# Shaping a nanobody against LuxU

LuxU is a phosphorelay protein in the quorum-sensing pathway of Vibrio. The site considered here was a mostly helical surface that mixed charged side chains with small nonpolar patches.

Target sequence: MIKYRIDEALFQKSTGAEFTSNKGIHFRRLAVSGLKALHADVIEQSYSNKTLAHRLKGIVSACGLNDVASVCQKLELYDGVLNEKRTRKIISDMALNSICSLSI

Starting nanobody: QVQLQESGGGLVQAGGSLRLSCTTSGFTESISFLSWFRQAPGEEREFVGRIIVSSGSTRYADSVKGRFTISRDNAKNTFYLQMNSLKTEDTAVYYCAAYVLLDRKRYWGQGTQVTVSS

In silico complex, binder last:
């Protein structure tokens, strides 16, 4: 797994808490919980790639993961044009790496 | 080494209830989520539901929502599928499957037969 760069200023703007503060750690744990549920749904193929990319974007945007959010935006926008299996793998890998990046 | 063992299957009348168990052993890395699947003869394996180990969050297939409940006993490394209001359509071999995030791999049990008679 790869750790992504966190924009801590954006994290604080979005959540109202500094990344390493007690409240920041609380938000990170909530985000990780949501990412784990999302990852399980990716593995179980329960939703469309568009829906999964949209959900991933929502979580990571709140957490200062700008580059991940940008990739999610593109995956959502170009749904129906992209290879389904490869797109699912990209979403899975980004979810796992985002978990790693936010974990305590 | 890694093992999942389902138990609790059997014959039950429609409208009845049954509780399946999935006992896990030999895992060196933490299980991220556990899923239940089922397969009727001649059909594809069907998702039933899953539980996220860290949060206890569950999700179910529409066909079983409101009738089936997944739970966990942390002390016994055991997961349960409580099946209520059983229908003949629920007849299948039921499998548990554990996903280990660090391995990026799903591990399967051997299955247990559930037969619902009218």
């Amino acid at each position: 797994m790869i750790k992504y760069r966190i924009d801590e200023a954006l994290f604080q703007k979005s959540t109202g808490a500094e990344f390493t503060s007690n409240k920041g750690i609380h938000f990170r744990r909530l985000a990780v919980s949501g990412l784990k549920a999302l990852h399980a749904d990716v593995i179980e193929q329960s939703y469309s790639n568009k829906t999964l990319a949209h959900r991933l974007k929502g979580i990571v945007s709140a957490c200062g993961l700008n580059d991940v959010a940008s990739v999610c935006q593109k995956l959502e926008l170009y749904d129906g044009v992209l290879n389904e299996k490869r797109t699912r793998k990209i979403i899975s890998d980004m979810a796992l790496n985002s978990i790693c990046s936010l974990s305590i | 080494q890694v093992q999942l063992q389902e138990s609790g299957g059997g014959l039950v009348q429609a409208g009845g209830s049954l509780r399946l168990s999935c006992t896990t052993s030999g895992f060196t890395e933490s299980i991220s989520f556990l899923s239940w699947f089922r397969q009727a003869p001649g059909e594809e394996r069907e998702f039933v539901g899953r539980i996220i180990v860290s949060s206890g969050s569950t999700r179910y297939a529409d066909s079983v929502k409101g009738r089936f409940t997944i739970s966990r006993d942390n002390a016994k490394n055991t997961f349960y599928l409580q099946m209520n209001s059983l229908k003949t359509e629920d007849t299948a071999v039921y499998y548990c499957a554990a996903y280990v995030l660090l391995d990026r791999k799903r591990y399967w049990g051997q299955g247990t037969q559930v037969t619902v008679s009218s």

All structures and outcomes below were computed rather than measured, so they are plausible but untested predictions.

The site centred on target residues Lys36 to Tyr47, with a flank around target Asp93 and Leu96. Numbering is sequential along each chain and follows no antibody scheme, and residues not marked as the target's belong to the binder. Each trial made one edit to the parent, the best design up to that point.

## The CDR2 tip

The first trial changed serine 55 to aspartate, and predicted affinity stayed about level. Ser55 had only grazed target Ser33, whereas Asp55 formed a hydrogen bond with it. Such a bond may do little more than replace one with water. The parent was kept.

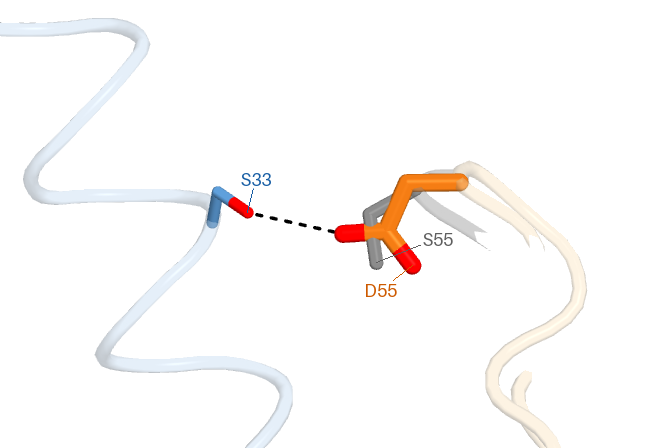
Serine 55 to aspartate beside target Ser33, with the old side chain gray, the new one orange and the target blue. Throughout, dashed lines are the polar contacts of just the one model drawn; the description keeps to bonds found in a majority of the models.

Changing serine 54 to aspartate gave a stronger predicted binder than the parent. A faint contact with target Lys36 became a salt bridge, and this pairing of opposite charges probably supplied the gain. Asp54 was carried forward.

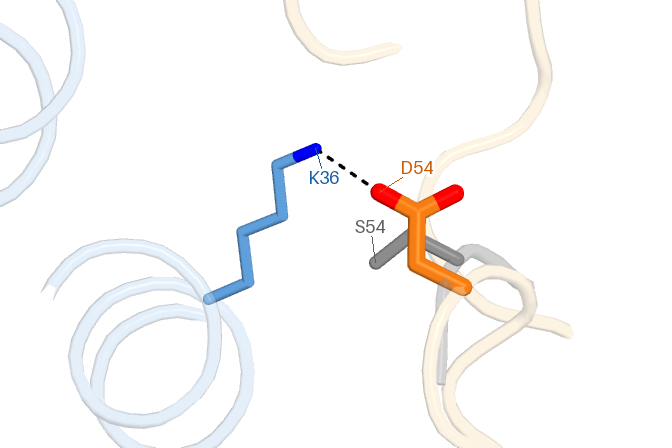
Serine 54 to aspartate, with target Lys36.

## The arginines of CDR3 and CDR2

With arginine 104 changed to alanine, modelled recognition of the target was poorer. This CDR3 arginine had formed a salt bridge with target Asp93 and rested against target Leu96. Alanine, short and uncharged, made no lasting contact, and Ile52 also lost touch with target Lys36. The edit was dropped.

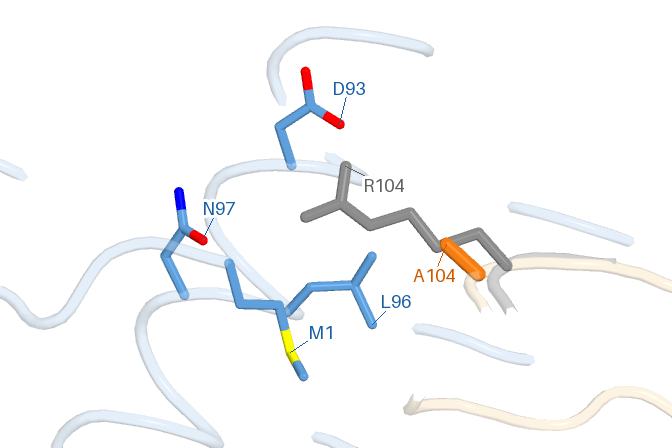
Arginine 104 to alanine, with target Met1, Asp93, Leu96 and Asn97.

Arginine 106 to asparagine, also in CDR3, was predicted to loosen binding. A salt bridge with target Glu44 gave way to a glancing contact with target Ile43. Arg50 picked up target Glu44 and Ala40, but Ser35 lost its hydrogen bond to that glutamate and Ile52 left target Ala37. The exchange apparently did not cover the losses, and the parent stood.

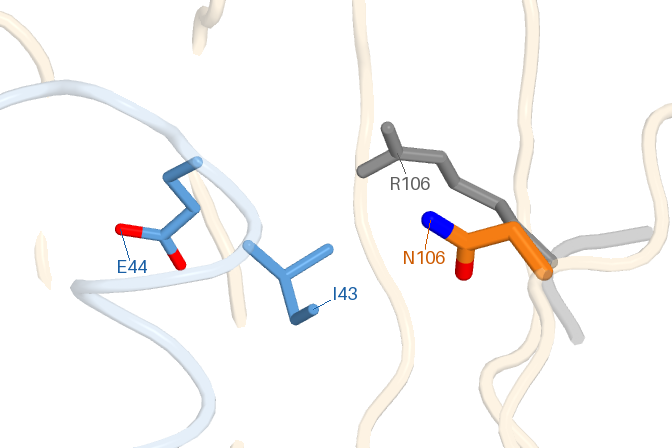
Arginine 106 to asparagine, with target Ile43 and Glu44.

Arginine 106 to leucine brought a loss of predicted affinity. Leucine lay against target Ile43, a suitable nonpolar partner, but gave up the salt bridge with target Glu44. Arg50 again gained target Ala40 and Glu44, and Arg104 gained a hydrogen bond to target Asn97, while Leu101 left target Met1. In this parent the bridge seemed worth more than its replacements, so Arg106 stayed.

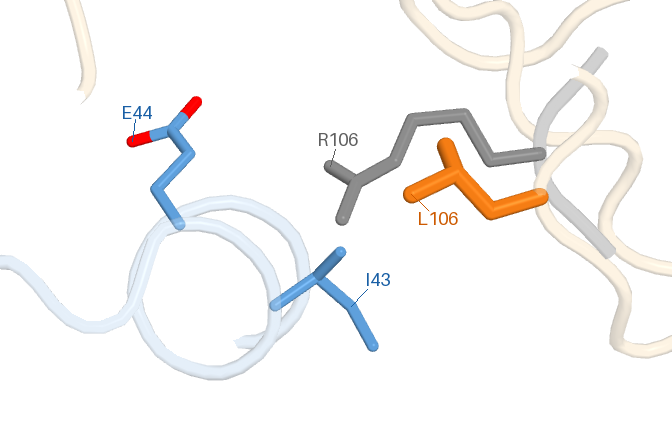
Arginine 106 to leucine, with target Ile43 and Glu44.

In CDR2, changing arginine 59 to histidine produced a weaker predicted binder. Arginine had formed a salt bridge with target Asp41, hydrogen-bonded to target Ser46 and leaned on target Tyr47. Histidine held only the tyrosine, adding a hydrogen bond to it, while Arg50 gained contact with target Ala40. The shorter, mostly neutral ring probably could not replace arginine's reach and charge, and it was not kept.

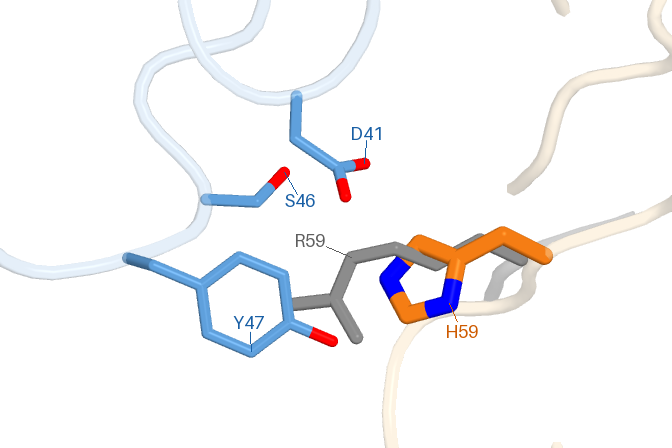
Arginine 59 to histidine, with target Asp41, Ser46 and Tyr47.

When arginine 104 was changed to leucine, computed recognition was far poorer. The salt bridge with target Asp93 disappeared, leucine only brushed target Leu96, and Leu101 lost target Met1. Together with the alanine result, this suggested that arginine's length and charge mattered, although the contacts did not clearly explain why leucine cost so much. Arg104 remained.

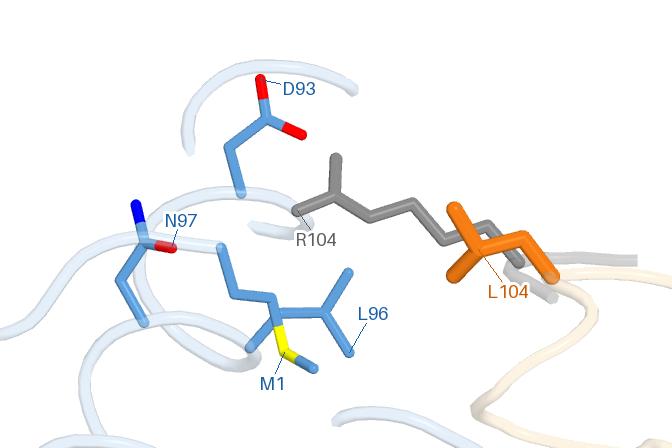
Arginine 104 to leucine, with target Met1, Asp93, Leu96 and Asn97.

## CDR2 along the target helix

Aspartate 54 to asparagine was expected to make binding much looser. Asparagine has nearly the same shape but no charge, and the salt bridge with target Lys36 faded to a marginal contact. Ile52 lost that lysine too. This pointed to charge as aspartate's contribution in this parent, though it left the size of the drop unexplained, since serine had also lacked the bridge. Asp54 was retained.

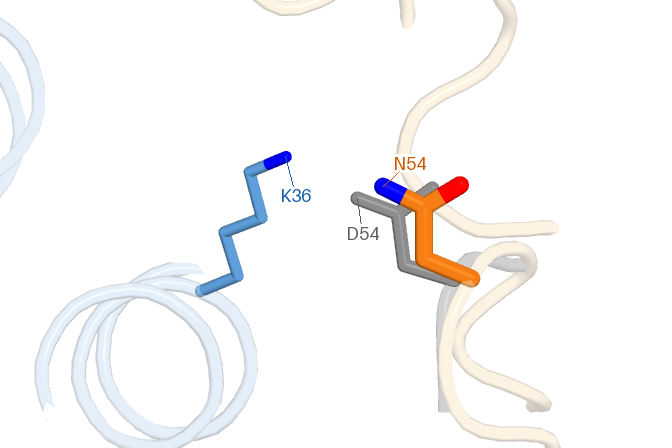
Aspartate 54 to asparagine, with target Lys36.

Isoleucine 52 to phenylalanine yielded a gain in predicted affinity. The ring kept isoleucine's contacts with target Lys36 and Ala37 and extended to target Ala40. Alanines leave a shallow nonpolar surface on a helix, which a flat ring may cover well.

Elsewhere, Ser35 settled against target Glu44, Phe47 against target Ser46 and Arg50 against target Ala40. Asp54 lost its salt bridge with target Lys36, and Leu101 left target Met1. The Phe52 variant became the parent.

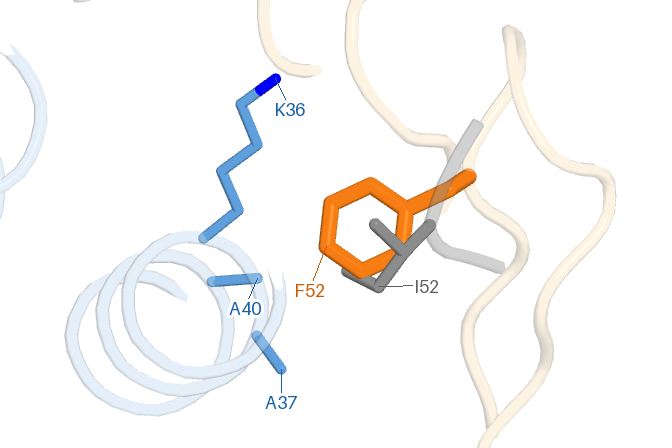
Isoleucine 52 to phenylalanine, with target Lys36, Ala37 and Ala40.

Changing arginine 50 to histidine made a far weaker predicted binder. Arg50 had lain across target Ala40 and Glu44, forming salt bridges with target Asp41 and Glu44. Histidine touched and hydrogen-bonded to the glutamate alone, and Phe47 lost target Ser46. This acidic patch appeared to need a long, positive side chain, and the edit was discarded.

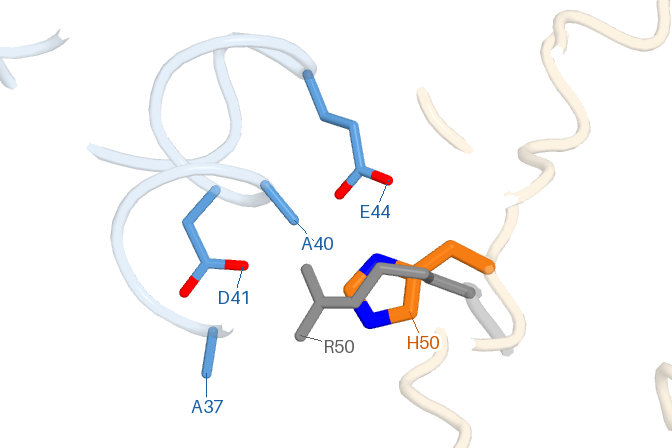
Arginine 50 to histidine, with target Ala37, Ala40, Asp41 and Glu44.

## The helix face from target Lys36 to Glu44

Arginine 106 to leucine was tried again, now alongside Phe52, and modelled recognition was better. In this parent Arg106 had no salt bridge with target Glu44, which was paired with Arg50. It instead lay against target Ile43 and hydrogen-bonded to its backbone. Leucine kept the nonpolar contact without that bond.

With no bridge left to lose, a hydrophobic side chain probably suited the spot better. An edit that had lowered predicted affinity in one parent thus raised it in another that differed only at position 52. Leu106 was carried forward.

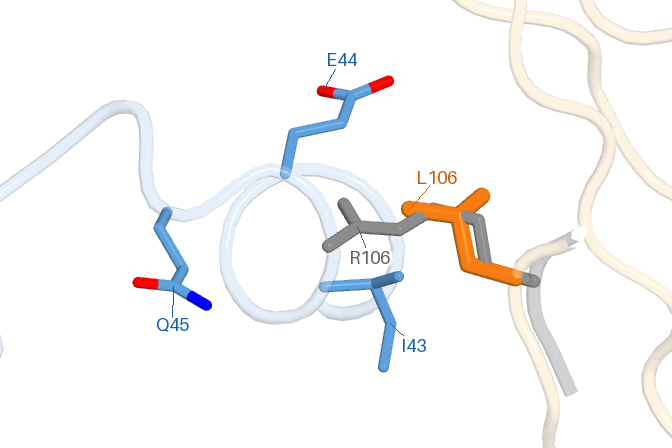
Arginine 106 to leucine, with target Ile43, Glu44 and Gln45.

Phenylalanine 52 to tyrosine was predicted to loosen binding greatly. Tyrosine kept target Ala37 but lost target Lys36 and Ala40. Arg59 lost a salt bridge with target Glu44 and came near the like charge of target Arg55, while Ser35 and Phe47 gave up close contacts. The added hydroxyl may have fitted the nonpolar patch poorly and shifted the interface. Phe52 stayed.

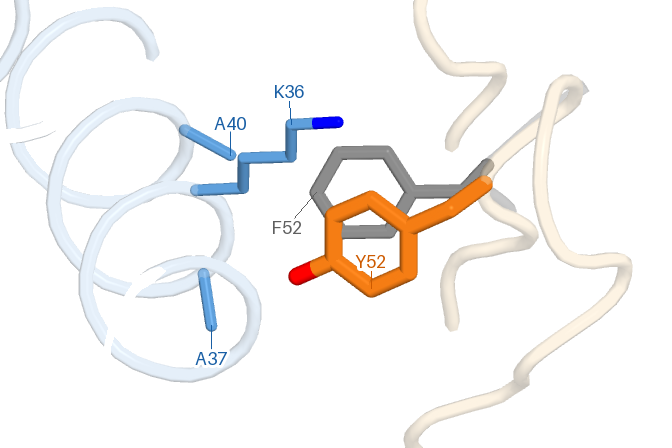
Phenylalanine 52 to tyrosine, with target Lys36, Ala37 and Ala40.

In CDR1, serine 35 to arginine caused a large loss of predicted affinity. Serine had sat closely against target Glu44 and hydrogen-bonded to it. The variant could not be placed reliably on the target, so its contacts were unknown. Arginine was plausibly too bulky here despite its complementary charge, and the parent was kept.

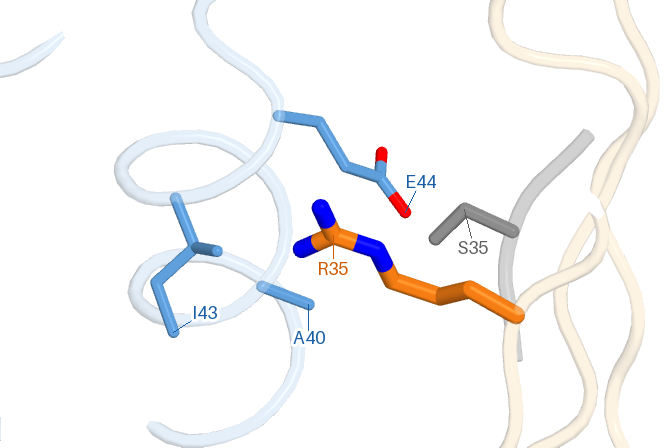
Serine 35 to arginine, with target Ala40, Ile43 and Glu44.

Changing phenylalanine 33 to glycine, also in CDR1, left a much weaker predicted binder. The ring had covered target Ala40, Ile43 and Glu44, and glycine held none of them. Tyr99 gained contacts with target His39 and Ala40, and Leu101 with target His39, but Ser35 and Phe47 lost packing around target Glu44 and Ser46. The neighbours apparently could not make up for the missing ring, so Phe33 remained.

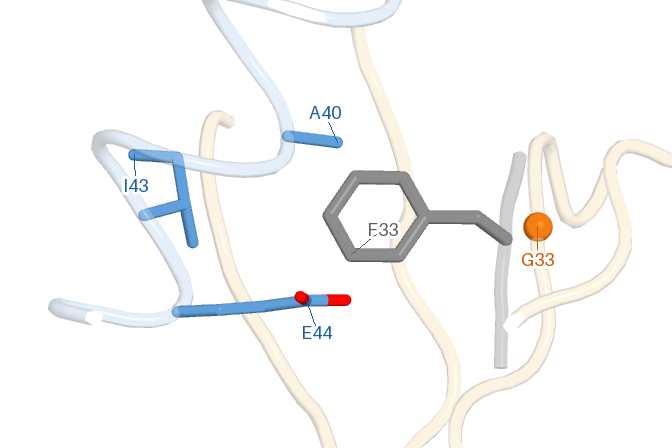
Phenylalanine 33 to glycine, with target Ala40, Ile43 and Glu44.

## The tip and base of CDR2

With aspartate 54 changed back to serine, computed recognition was essentially intact. Neither residue made a persistent contact with the target. Aspartate's earlier advantage had probably lapsed when Phe52 arrived and the bridge to target Lys36 opened. The parent kept Asp54.

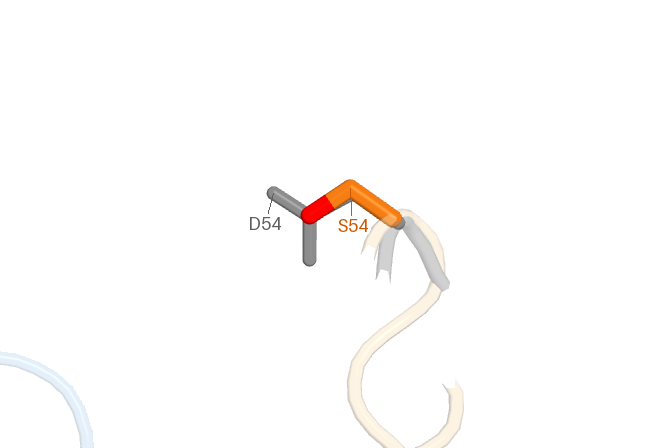
Aspartate 54 to serine, with no target residue near enough to be drawn.

Arginine 50 to valine was expected to make the binder far looser. Arginine had paired with target Asp41 and Glu44, rested on target Ala40 and hydrogen-bonded to the backbone of target Ala37. No dependable bound arrangement emerged for the variant, but a short, nonpolar valine presumably could not supply those polar links. The edit was dropped.

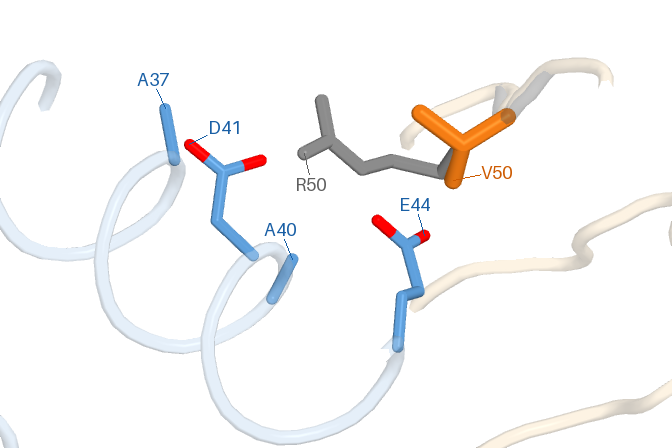
Arginine 50 to valine, with the variant laid onto the parent's pose beside target Ala37, Ala40, Asp41 and Glu44.

## The whole interface

The best design combined serine 54 to aspartate, isoleucine 52 to phenylalanine and arginine 106 to leucine. It was predicted to bind far better than the starting nanobody, and its interface was modelled with confidence.

Final nanobody: QVQLQESGGGLVQAGGSLRLSCTTSGFTESISFLSWFRQAPGEEREFVGRIFVDSGSTRYADSVKGRFTISRDNAKNTFYLQMNSLKTEDTAVYYCAAYVLLDRKLYWGQGTQVTVSS

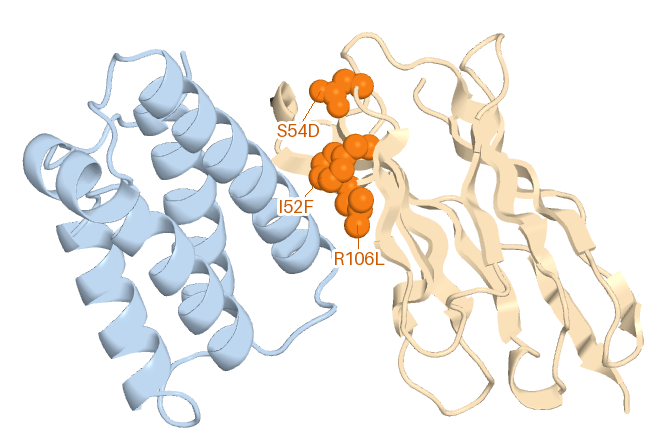
The final complex, with LuxU pale blue, the binder pale orange and the side chains that differ from the start as orange spheres.

The predictions favored long, positive side chains facing target Asp41 and Glu44, supplied by Arg50 and Arg59, with a small hydrogen-bonding residue at position 35. They favored phenylalanines at positions 33 and 52 over the helix's nonpolar face, and leucine at 106 against target Ile43 once Phe52 was present. Arginine was preferred at 104, although in the final design it touched target Leu96 without bridging to target Asp93. Aspartate at 54 seemed to help only while it reached target Lys36.

The predictions disfavored shortening or neutralizing the arginines at 50, 59 and 104, removing the ring at 33, adding a hydroxyl to the ring at 52, and putting a bulky arginine at 35.